Substitutions in a minibinder against a bacterial N-acetyltransferase

The target is a bacterial N-acetyltransferase: MQIYLSTLTEVDYEESLNSIEENYDDQPETSGQEKALVKKLRKSDDYNYELEVIAKNEQNKVIGHALLIEVSVTSEEKKYTALTIASLSVKKELRNQGLGKALVQAVEERAKSQDYTTIVVDREQVYFKKLGYQLASEFGLYSEYGDESQPLLVKFLWDNLIDPPIGKVKYPSIMR

The starting binder is: RERIRAELTPLNDNFAAAQVRVDGEPFTVVFDDDVDDEEEVPVRLETPEGEIEILIIVRRPRRR

A model of the two together, with the target as the first chain:
Amino acid sequence: MQIYLSTLTEVDYEESLNSIEENYDDQPETSGQEKALVKKLRKSDDYNYELEVIAKNEQNKVIGHALLIEVSVTSEEKKYTALTIASLSVKKELRNQGLGKALVQAVEERAKSQDYTTIVVDREQVYFKKLGYQLASEFGLYSEYGDESQPLLVKFLWDNLIDPPIGKVKYPSIMR
Amino acid sequence: RERIRAELTPLNDNFAAAQVRVDGEPFTVVFDDDVDDEEEVPVRLETPEGEIEILIIVRRPRRR
């Protein structure tokens, strides 16, 4: 079985939306919301096409998707830019085979090559801790929206980062 | 046909991945766990300019 991850080409944009919807076909309310969110984010000023990744199978069909989007981090003294994972999905039959980890690693590496330093997530705590994400409150980062059941997690992409972001994390209004 | 050395990073017991760049474009290729160290694996990738084939020379991390 040959699977590879890549940046989208023009023909991939519509197929990727269909794939996102199909990846949640056992959760129909979620599938429509995730598809619509990605479509809106692609049109926003916060979108960077290099931070969106698809996985393809041997038939060049889209079977997985990940997207990072910019978030702001503010304290009383400074404003920073960080990223969040706005979309992460894998075809149901291929879940728990490491493809989700591959997608996260791919967007992390692209974020690093674009000089981003920081990714935050607010879901799937056990999963993301296994991927090296840590409790964000231990680093002075907290969500504007607070959710005690899914605490904010953070990963810093560089060792010995100078002046790491601290403060309140605010998501784009499209995601709120 | 381009030849690229890449180190495998484990994903789970059955799969590993290598990250490569072709003409500046990043790709991640997923391999079965049974690929041998230093094996040359042909891989087909879609690019904006069409389908290409490359050879990835895989390197497994040394076990201790």

The structures and all effects on binding here are a prediction model's plausible guesses, and none of them has been measured.

Step 1 is Phe27→Val, and computed binding goes down. In the binder's fourth strand, Phe27 lies against the target's Tyr4 and Ser6. Valine still reaches Tyr4 but loses Ser6, which suggests that this flat stretch of target strand is better covered by a broad ring than by a short, branched side chain. The starting design remains the current lead.

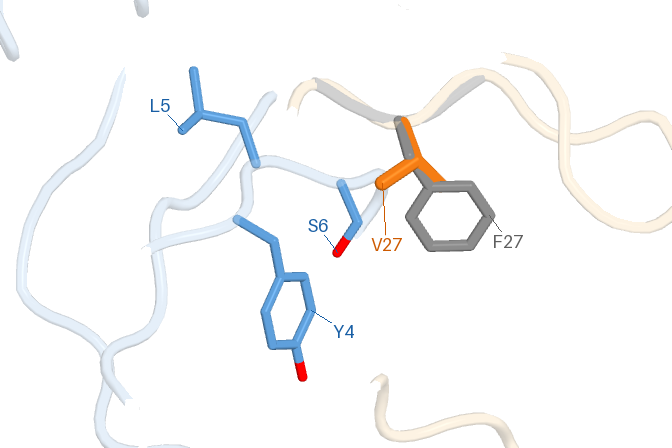
Phe27→Val beside target Tyr4, Leu5 and Ser6, with the old side chain in gray, the new one in orange and target residues in blue. Here and below, any dashes link polar atoms that lie close in one sampled model; only those that persist from model to model count as bonds in the text.

Step 2, Phe15→Ile/Leu45→Arg, leaves predicted affinity far lower. Position 15, in the third strand, shifts its packing from target Gln97 to Gly98. In the fifth strand, Leu45 had rested on target Tyr4, whereas arginine hydrogen-bonds to Ser6 and the backbone of Thr7. Binder Asp32 gains a hydrogen bond to the backbone of target Met1, but binder Glu46 loses its backbone bond to Tyr4. The new polar contacts may be poor compensation for the loosened hold on Tyr4, though either substitution could be responsible. Neither is kept.

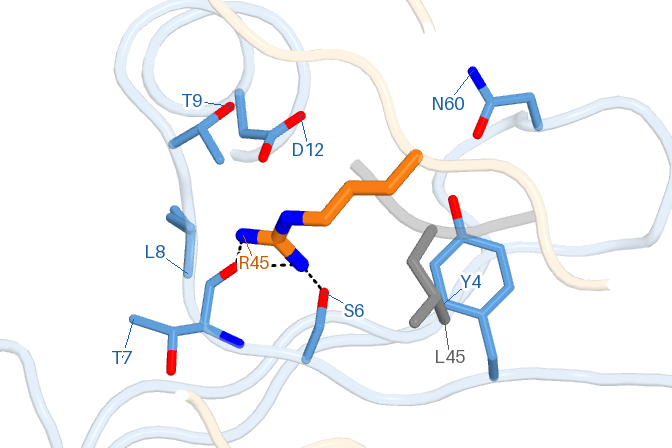
Leu45→Arg near target Tyr4, Ser6 and Thr7, with the old binder laid onto the new pose.

With Phe15→Trp/Glu46→Gln in step 3, computed binding goes up. Where phenylalanine packed only against target Gln97, the larger indole also reaches Met1, Ile3 and Leu99, a largely hydrophobic patch. In the fifth strand, Gln46 keeps the backbone hydrogen bond to target Tyr4. It gives up the glutamate's salt bridge with Lys56 and its contacts with Asn60, but also removes a negative charge from beside the target's Asp12. Better burial and less repulsion are both plausible causes, and this step cannot separate them. The pair becomes the current lead.

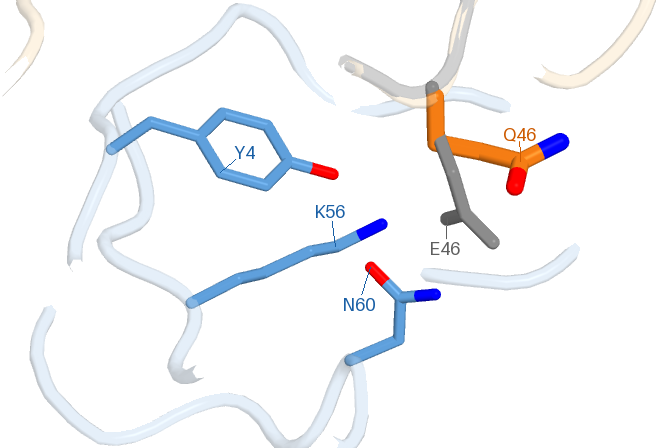
Glu46→Gln with target Tyr4, Lys56 and Asn60.

Step 4 tries Trp15→Glu/Gln19→Glu, and predicted affinity is lower. Glu15 only grazes target Gln97 and Gly98, abandoning the hydrophobic patch. Further along the third strand, Gln19 had brushed target Gln105 and Glu109, while Glu19 makes no lasting contact. Several peripheral contacts rearrange as well. Losing the tryptophan's packing is the likeliest explanation, although a new negative charge near Glu109 may contribute. The lead is unchanged.

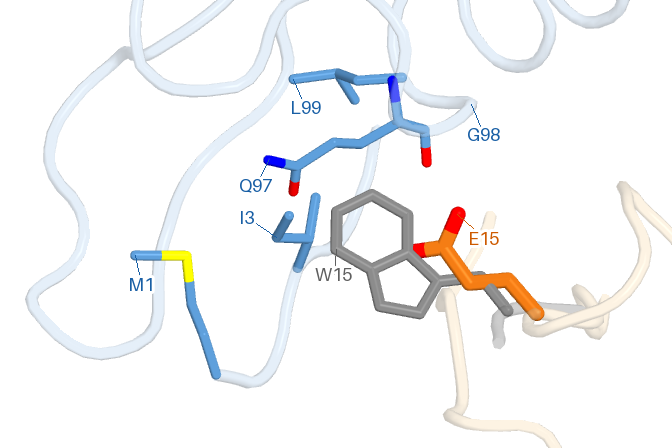
Trp15→Glu with target Met1, Ile3, Gln97, Gly98 and Leu99.

Computed binding drops sharply in step 5, Leu11→Trp/Val43→His. The model can no longer place the binder reliably, so there are no new contacts to read. In the lead, Leu11 of the second strand sits against Lys101 and Ala102 on a target helix, and Val43 of the fifth strand lightly touches target Gln2. Tryptophan may be too bulky to fit against that helix, but histidine could also be at fault. Both are discarded.

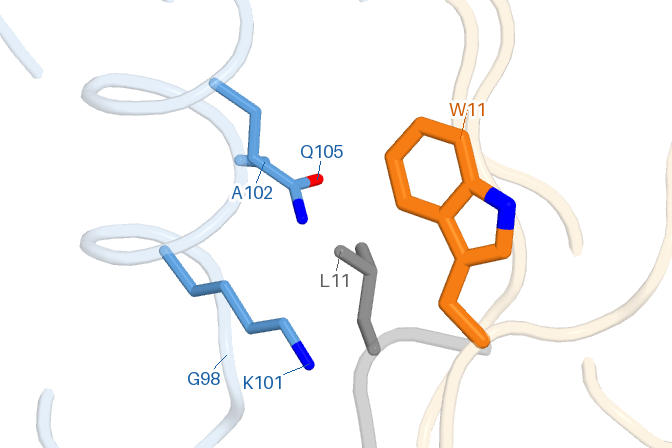
Leu11→Trp laid onto the earlier design's pose, near target Gly98, Lys101, Ala102 and Gln105.

Step 6, Thr28→Ile, leaves predicted affinity about the same. This fourth-strand residue pairs backbone to backbone with target Leu5 and packs against its side chain. Isoleucine does both and also reaches Ala106, as suits a strand-friendly hydrophobic residue. Elsewhere, some contacts appear and others vanish, including the hydrogen bond from the backbone of binder Pro26 to target Arg110. The gains and losses may cancel, and Thr28 stays.

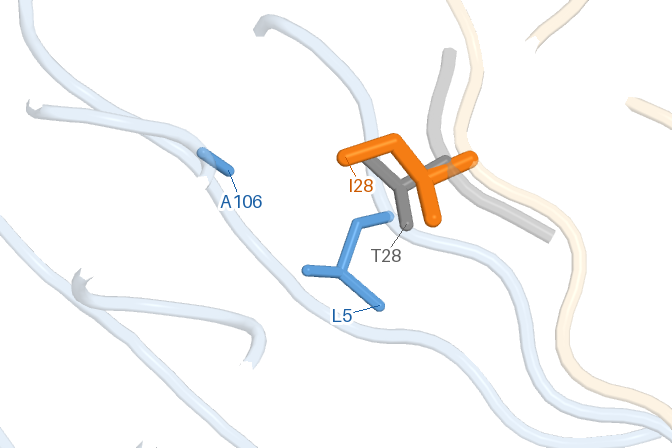
Thr28→Ile with target Leu5 and Ala106.

Next door, step 7 is Val29→Ile, and computed binding hardly moves. Both side chains merely skim the target's Ile3 and Tyr4, so the extra carbon seems to find nothing useful to cover. The lead keeps valine.

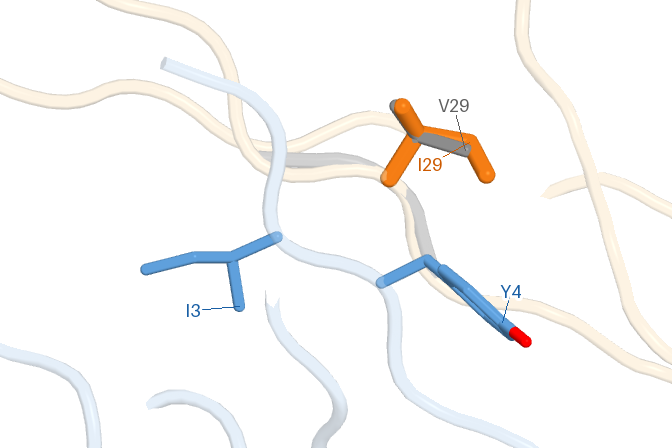
Val29→Ile beside target Ile3 and Tyr4.

Glu25→Ala, in step 8, also makes no real difference to predicted affinity. Glu25, in the fourth strand, hydrogen-bonds to target Thr7, and alanine has no stable contact with the target. That bond is apparently worth little, as is common when water can serve both partners equally well. The substitution is not carried forward.

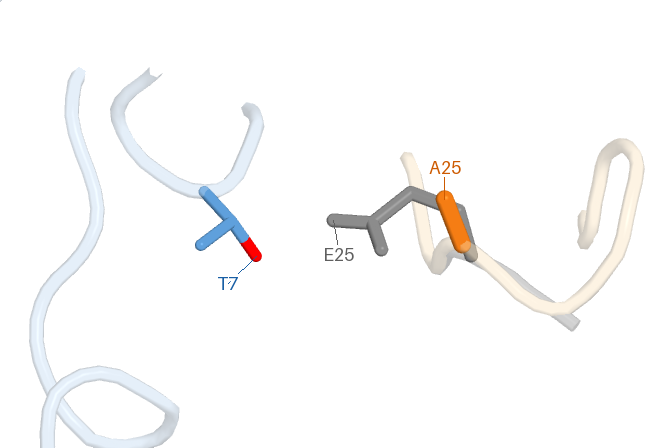
Glu25→Ala near target Thr7.

Step 9 combines Pro26→Asn/Phe27→Met, and predicted affinity is far lower, with no trustworthy model of the complex. In the lead, the backbone of Pro26 hydrogen-bonds to target Arg110, and Phe27 covers Tyr4 and Ser6. Both replacements are more flexible, which could loosen this part of the fourth strand. Step 1 already suggested that the ring at 27 matters, but the proline's share of this loss is unknown. The lead stands.

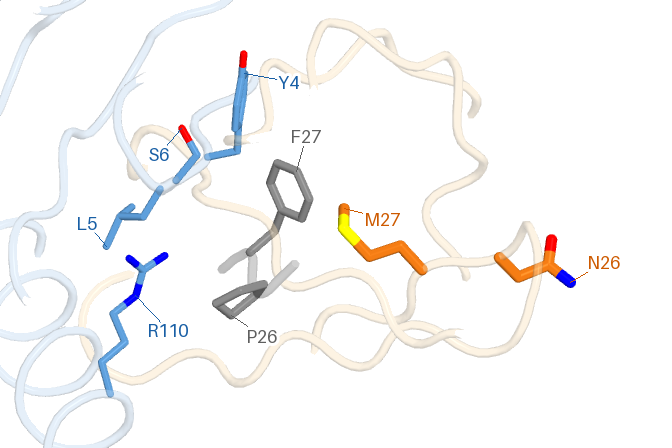
Pro26→Asn/Phe27→Met laid onto the earlier design's pose, with target Tyr4, Leu5, Ser6 and Arg110.

In step 10, Val30→His/Leu45→Asn sends computed binding steeply down, and again the binder's position is too uncertain to interpret. Val30, in the fourth strand, pairs with the backbone of target Ile3 and packs on its side chain, while Leu45 rests on Tyr4. Putting polar groups at both spots probably spoils the hydrophobic packing around the paired strands, though the blame cannot be divided. Neither substitution is retained.

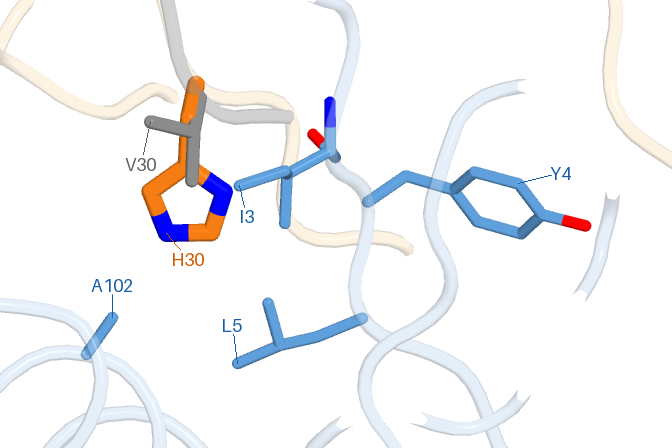
Val30→His laid onto the earlier design's pose, near target Ile3, Tyr4, Leu5 and Ala102.

Step 11 is Glu25→Lys/Pro26→Ala, and predicted affinity is much lower. Lys25 loses the hydrogen bond to target Thr7, Ala26 keeps the backbone bond to Arg110, and binder Trp15 picks up target Gly98. These contacts do not explain the drop, since alanine at 25 shed the same bond harmlessly. The proline's rigidity may matter, or a positive charge may be unwelcome near Arg110. The pair is dropped.

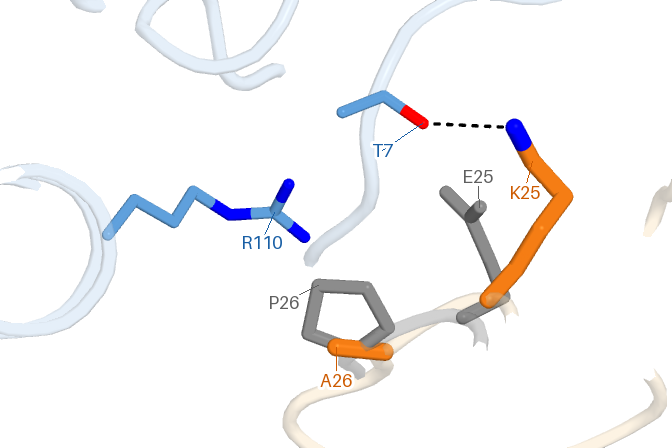
Glu25→Lys/Pro26→Ala with target Thr7 and Arg110.

Asn12→Lys/Arg44→Leu follows in step 12, and computed binding falls a long way. Asn12, in the second strand, hydrogen-bonds to the backbone of target Gln97. Lysine still packs against Gln97 but bonds to the backbone of Asn96 instead. Position 44, in the fifth strand, only brushes target Gln2 and Tyr4 with either residue. New contacts form with target Met1, Lys101 and Ser113, while binder Phe27 comes off Tyr4 and binder Glu25 off Thr7. The long lysine may push the binder into a poorer fit, but it is not tested alone. The lead does not change.

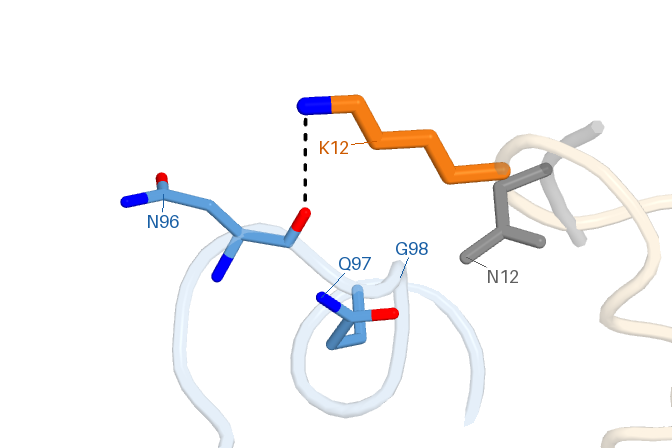
Asn12→Lys with target Asn96, Gln97 and Gly98.

Predicted affinity holds steady in step 13, Glu25→Asp. The shorter acid no longer bonds to target Thr7 and finds no other steady partner. This agrees with the alanine result that the bond is dispensable. Glu25 stays in the lead.

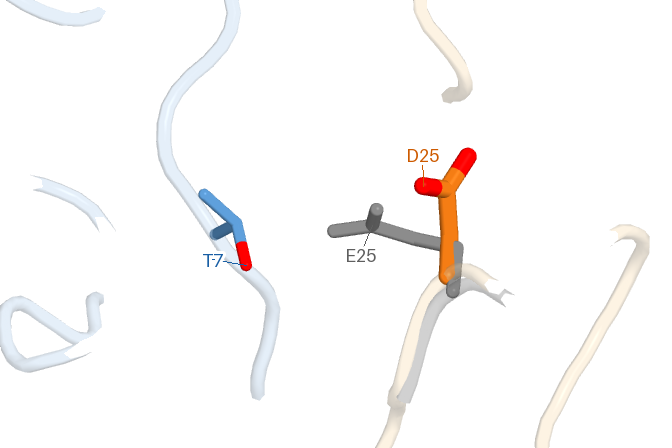
Glu25→Asp near target Thr7.

Step 14 makes Pro42→Asn, with computed binding essentially unchanged. This fifth-strand proline has only a glancing contact with target Gln2, and asparagine has none that persists. The position appears to lie outside the working interface, and the substitution is left behind.

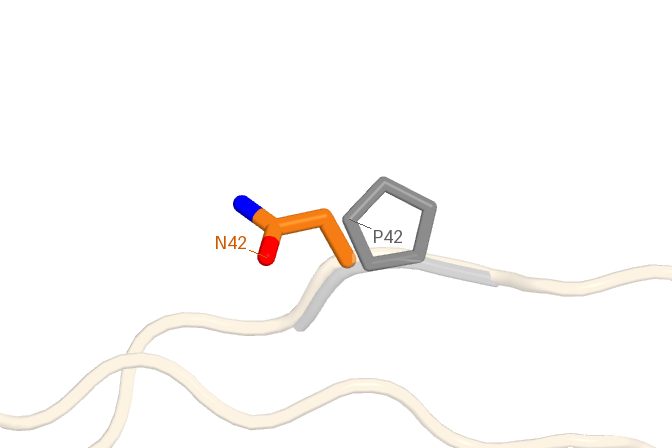
Pro42→Asn, with no target residue close enough to be drawn.

For Asn12→Ser, step 15, predicted affinity is higher. Serine keeps the hydrogen bond to the backbone of target Gln97 while giving up the asparagine's packing against that residue. No contact is added, so the reason has to be inferred: a small hydroxyl side chain may make the same bond with less crowding of the target loop. That would also fit the result with lysine. Ser12 joins the current lead.

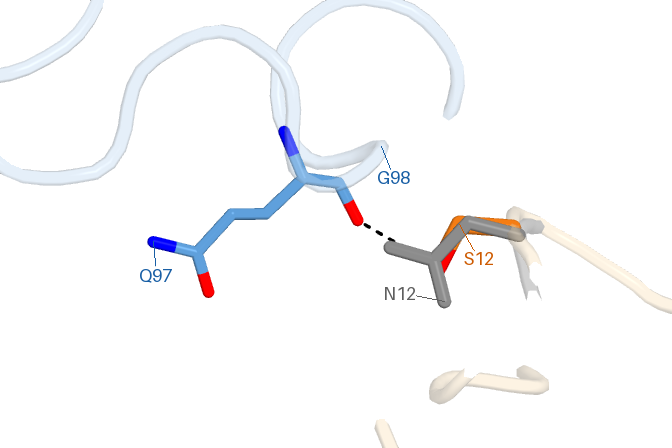
Asn12→Ser with target Gln97 and Gly98.

Step 16 brings Ala16→Leu/Pro48→Arg, and computed binding goes up. Position 16, in the third strand, has no steady target contact before or after. Pro48, in a binder loop, had only grazed target Thr9, whereas arginine hydrogen-bonds to the backbone of Leu8 and packs against Tyr49. Its length and flat guanidinium group suit a site offering a backbone carbonyl and an aromatic ring. Arg48 is thus the more obvious contributor, but Leu16 could help by stabilizing the binder's fold. Both are carried forward.

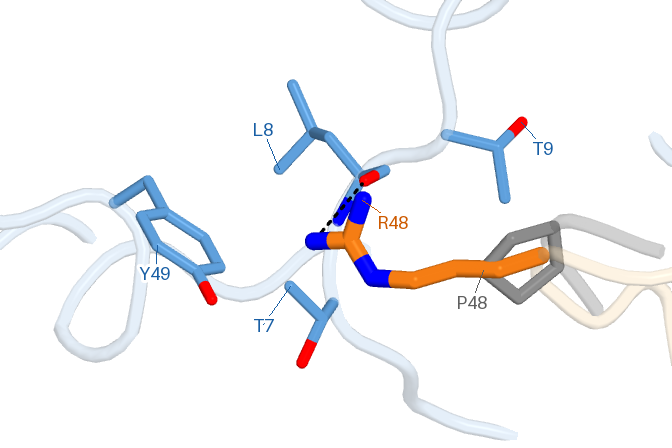
Pro48→Arg with target Thr7, Leu8, Thr9 and Tyr49.

With Leu45→Pro in step 17, predicted affinity is lower. Proline still packs against target Tyr4, so the contacts alone do not account for it. However, proline lacks a backbone NH and fits poorly within a strand, so it may distort the segment where binder Gln46 bonds to Tyr4. Leucine stays, having also been ahead of the paired variants containing arginine or asparagine here.

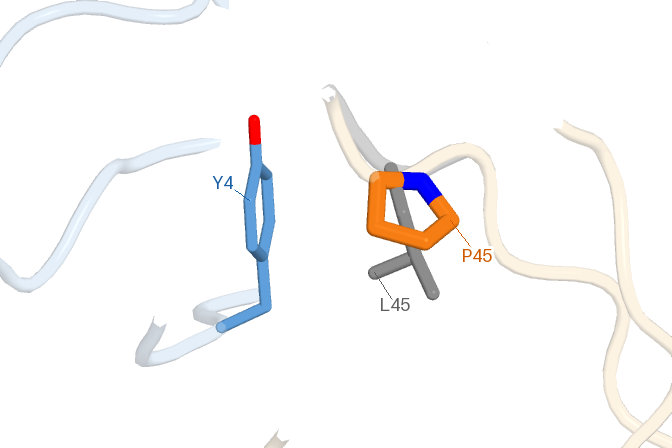
Leu45→Pro against target Tyr4.

Step 18, Arg44→Thr/Leu55→Ile, leaves computed binding about where it was. Position 44 touches target Tyr4 only faintly with either side chain, and position 55, in the sixth strand, has no lasting target contact. Arg44 therefore looks dispensable, which points tentatively toward the lysine as the problem in step 12. The lead is kept as it is.

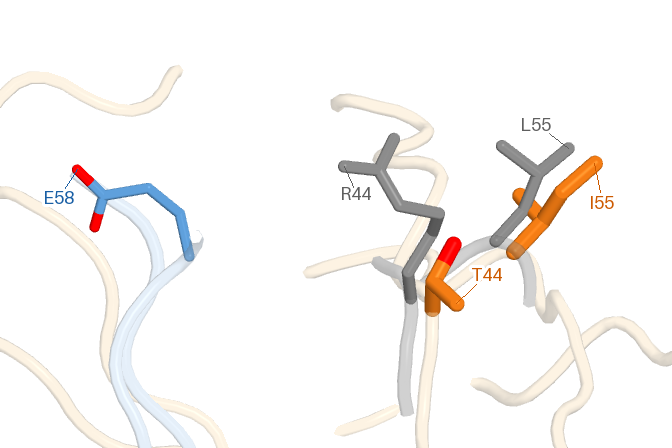
Arg44→Thr/Leu55→Ile with target Glu58.

The best design overall is the lead from step 16, carrying Asn12→Ser/Phe15→Trp/Ala16→Leu/Glu46→Gln/Pro48→Arg. Its predicted affinity is far higher than the starting design's, and its interface is modelled with confidence.

Its sequence is: RERIRAELTPLSDNWLAAQVRVDGEPFTVVFDDDVDDEEEVPVRLQTREGEIEILIIVRRPRRR

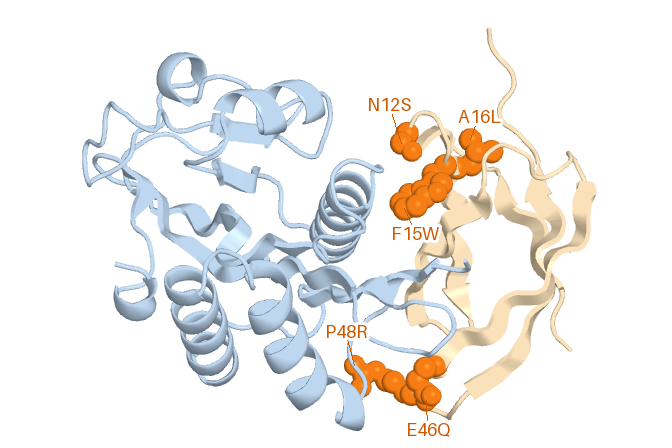
The whole final complex, with the target in pale blue, the binder in pale orange and the side chains that differ from the start as orange spheres.

For this target, the predictions favor a binder that pairs with its N-terminal strand, using the backbone of binder positions 28 and 30 against target Leu5 and Ile3, with a further backbone bond from position 46 to Tyr4. Around that pairing they favor hydrophobic cover: an aromatic ring at 27 and leucine at 45 on target Tyr4, valine at 30, and threonine or isoleucine at 28. On the side of the target's helix and the loop before it, they favor leucine at 11, a small hydrogen-bonding residue at 12 for the Gln97 backbone, and a large aromatic at 15 reaching Ile3 and Leu99. Neutral glutamine at 46 and arginine at 48, the latter reaching target Leu8 and Tyr49, also belong to the preferred set, though each arrived with a second substitution, as did the tryptophan.

Binder positions 25, 29, 42, 44 and 55 accept some changes with no predicted gain. The clearest things to avoid are shrinking Phe27 to valine and putting proline at 45. On the weaker evidence of paired substitutions, the predictions also disfavor replacing Pro26, adding bulk at 11 or 12, and placing polar or charged side chains at 15, 30 or 45.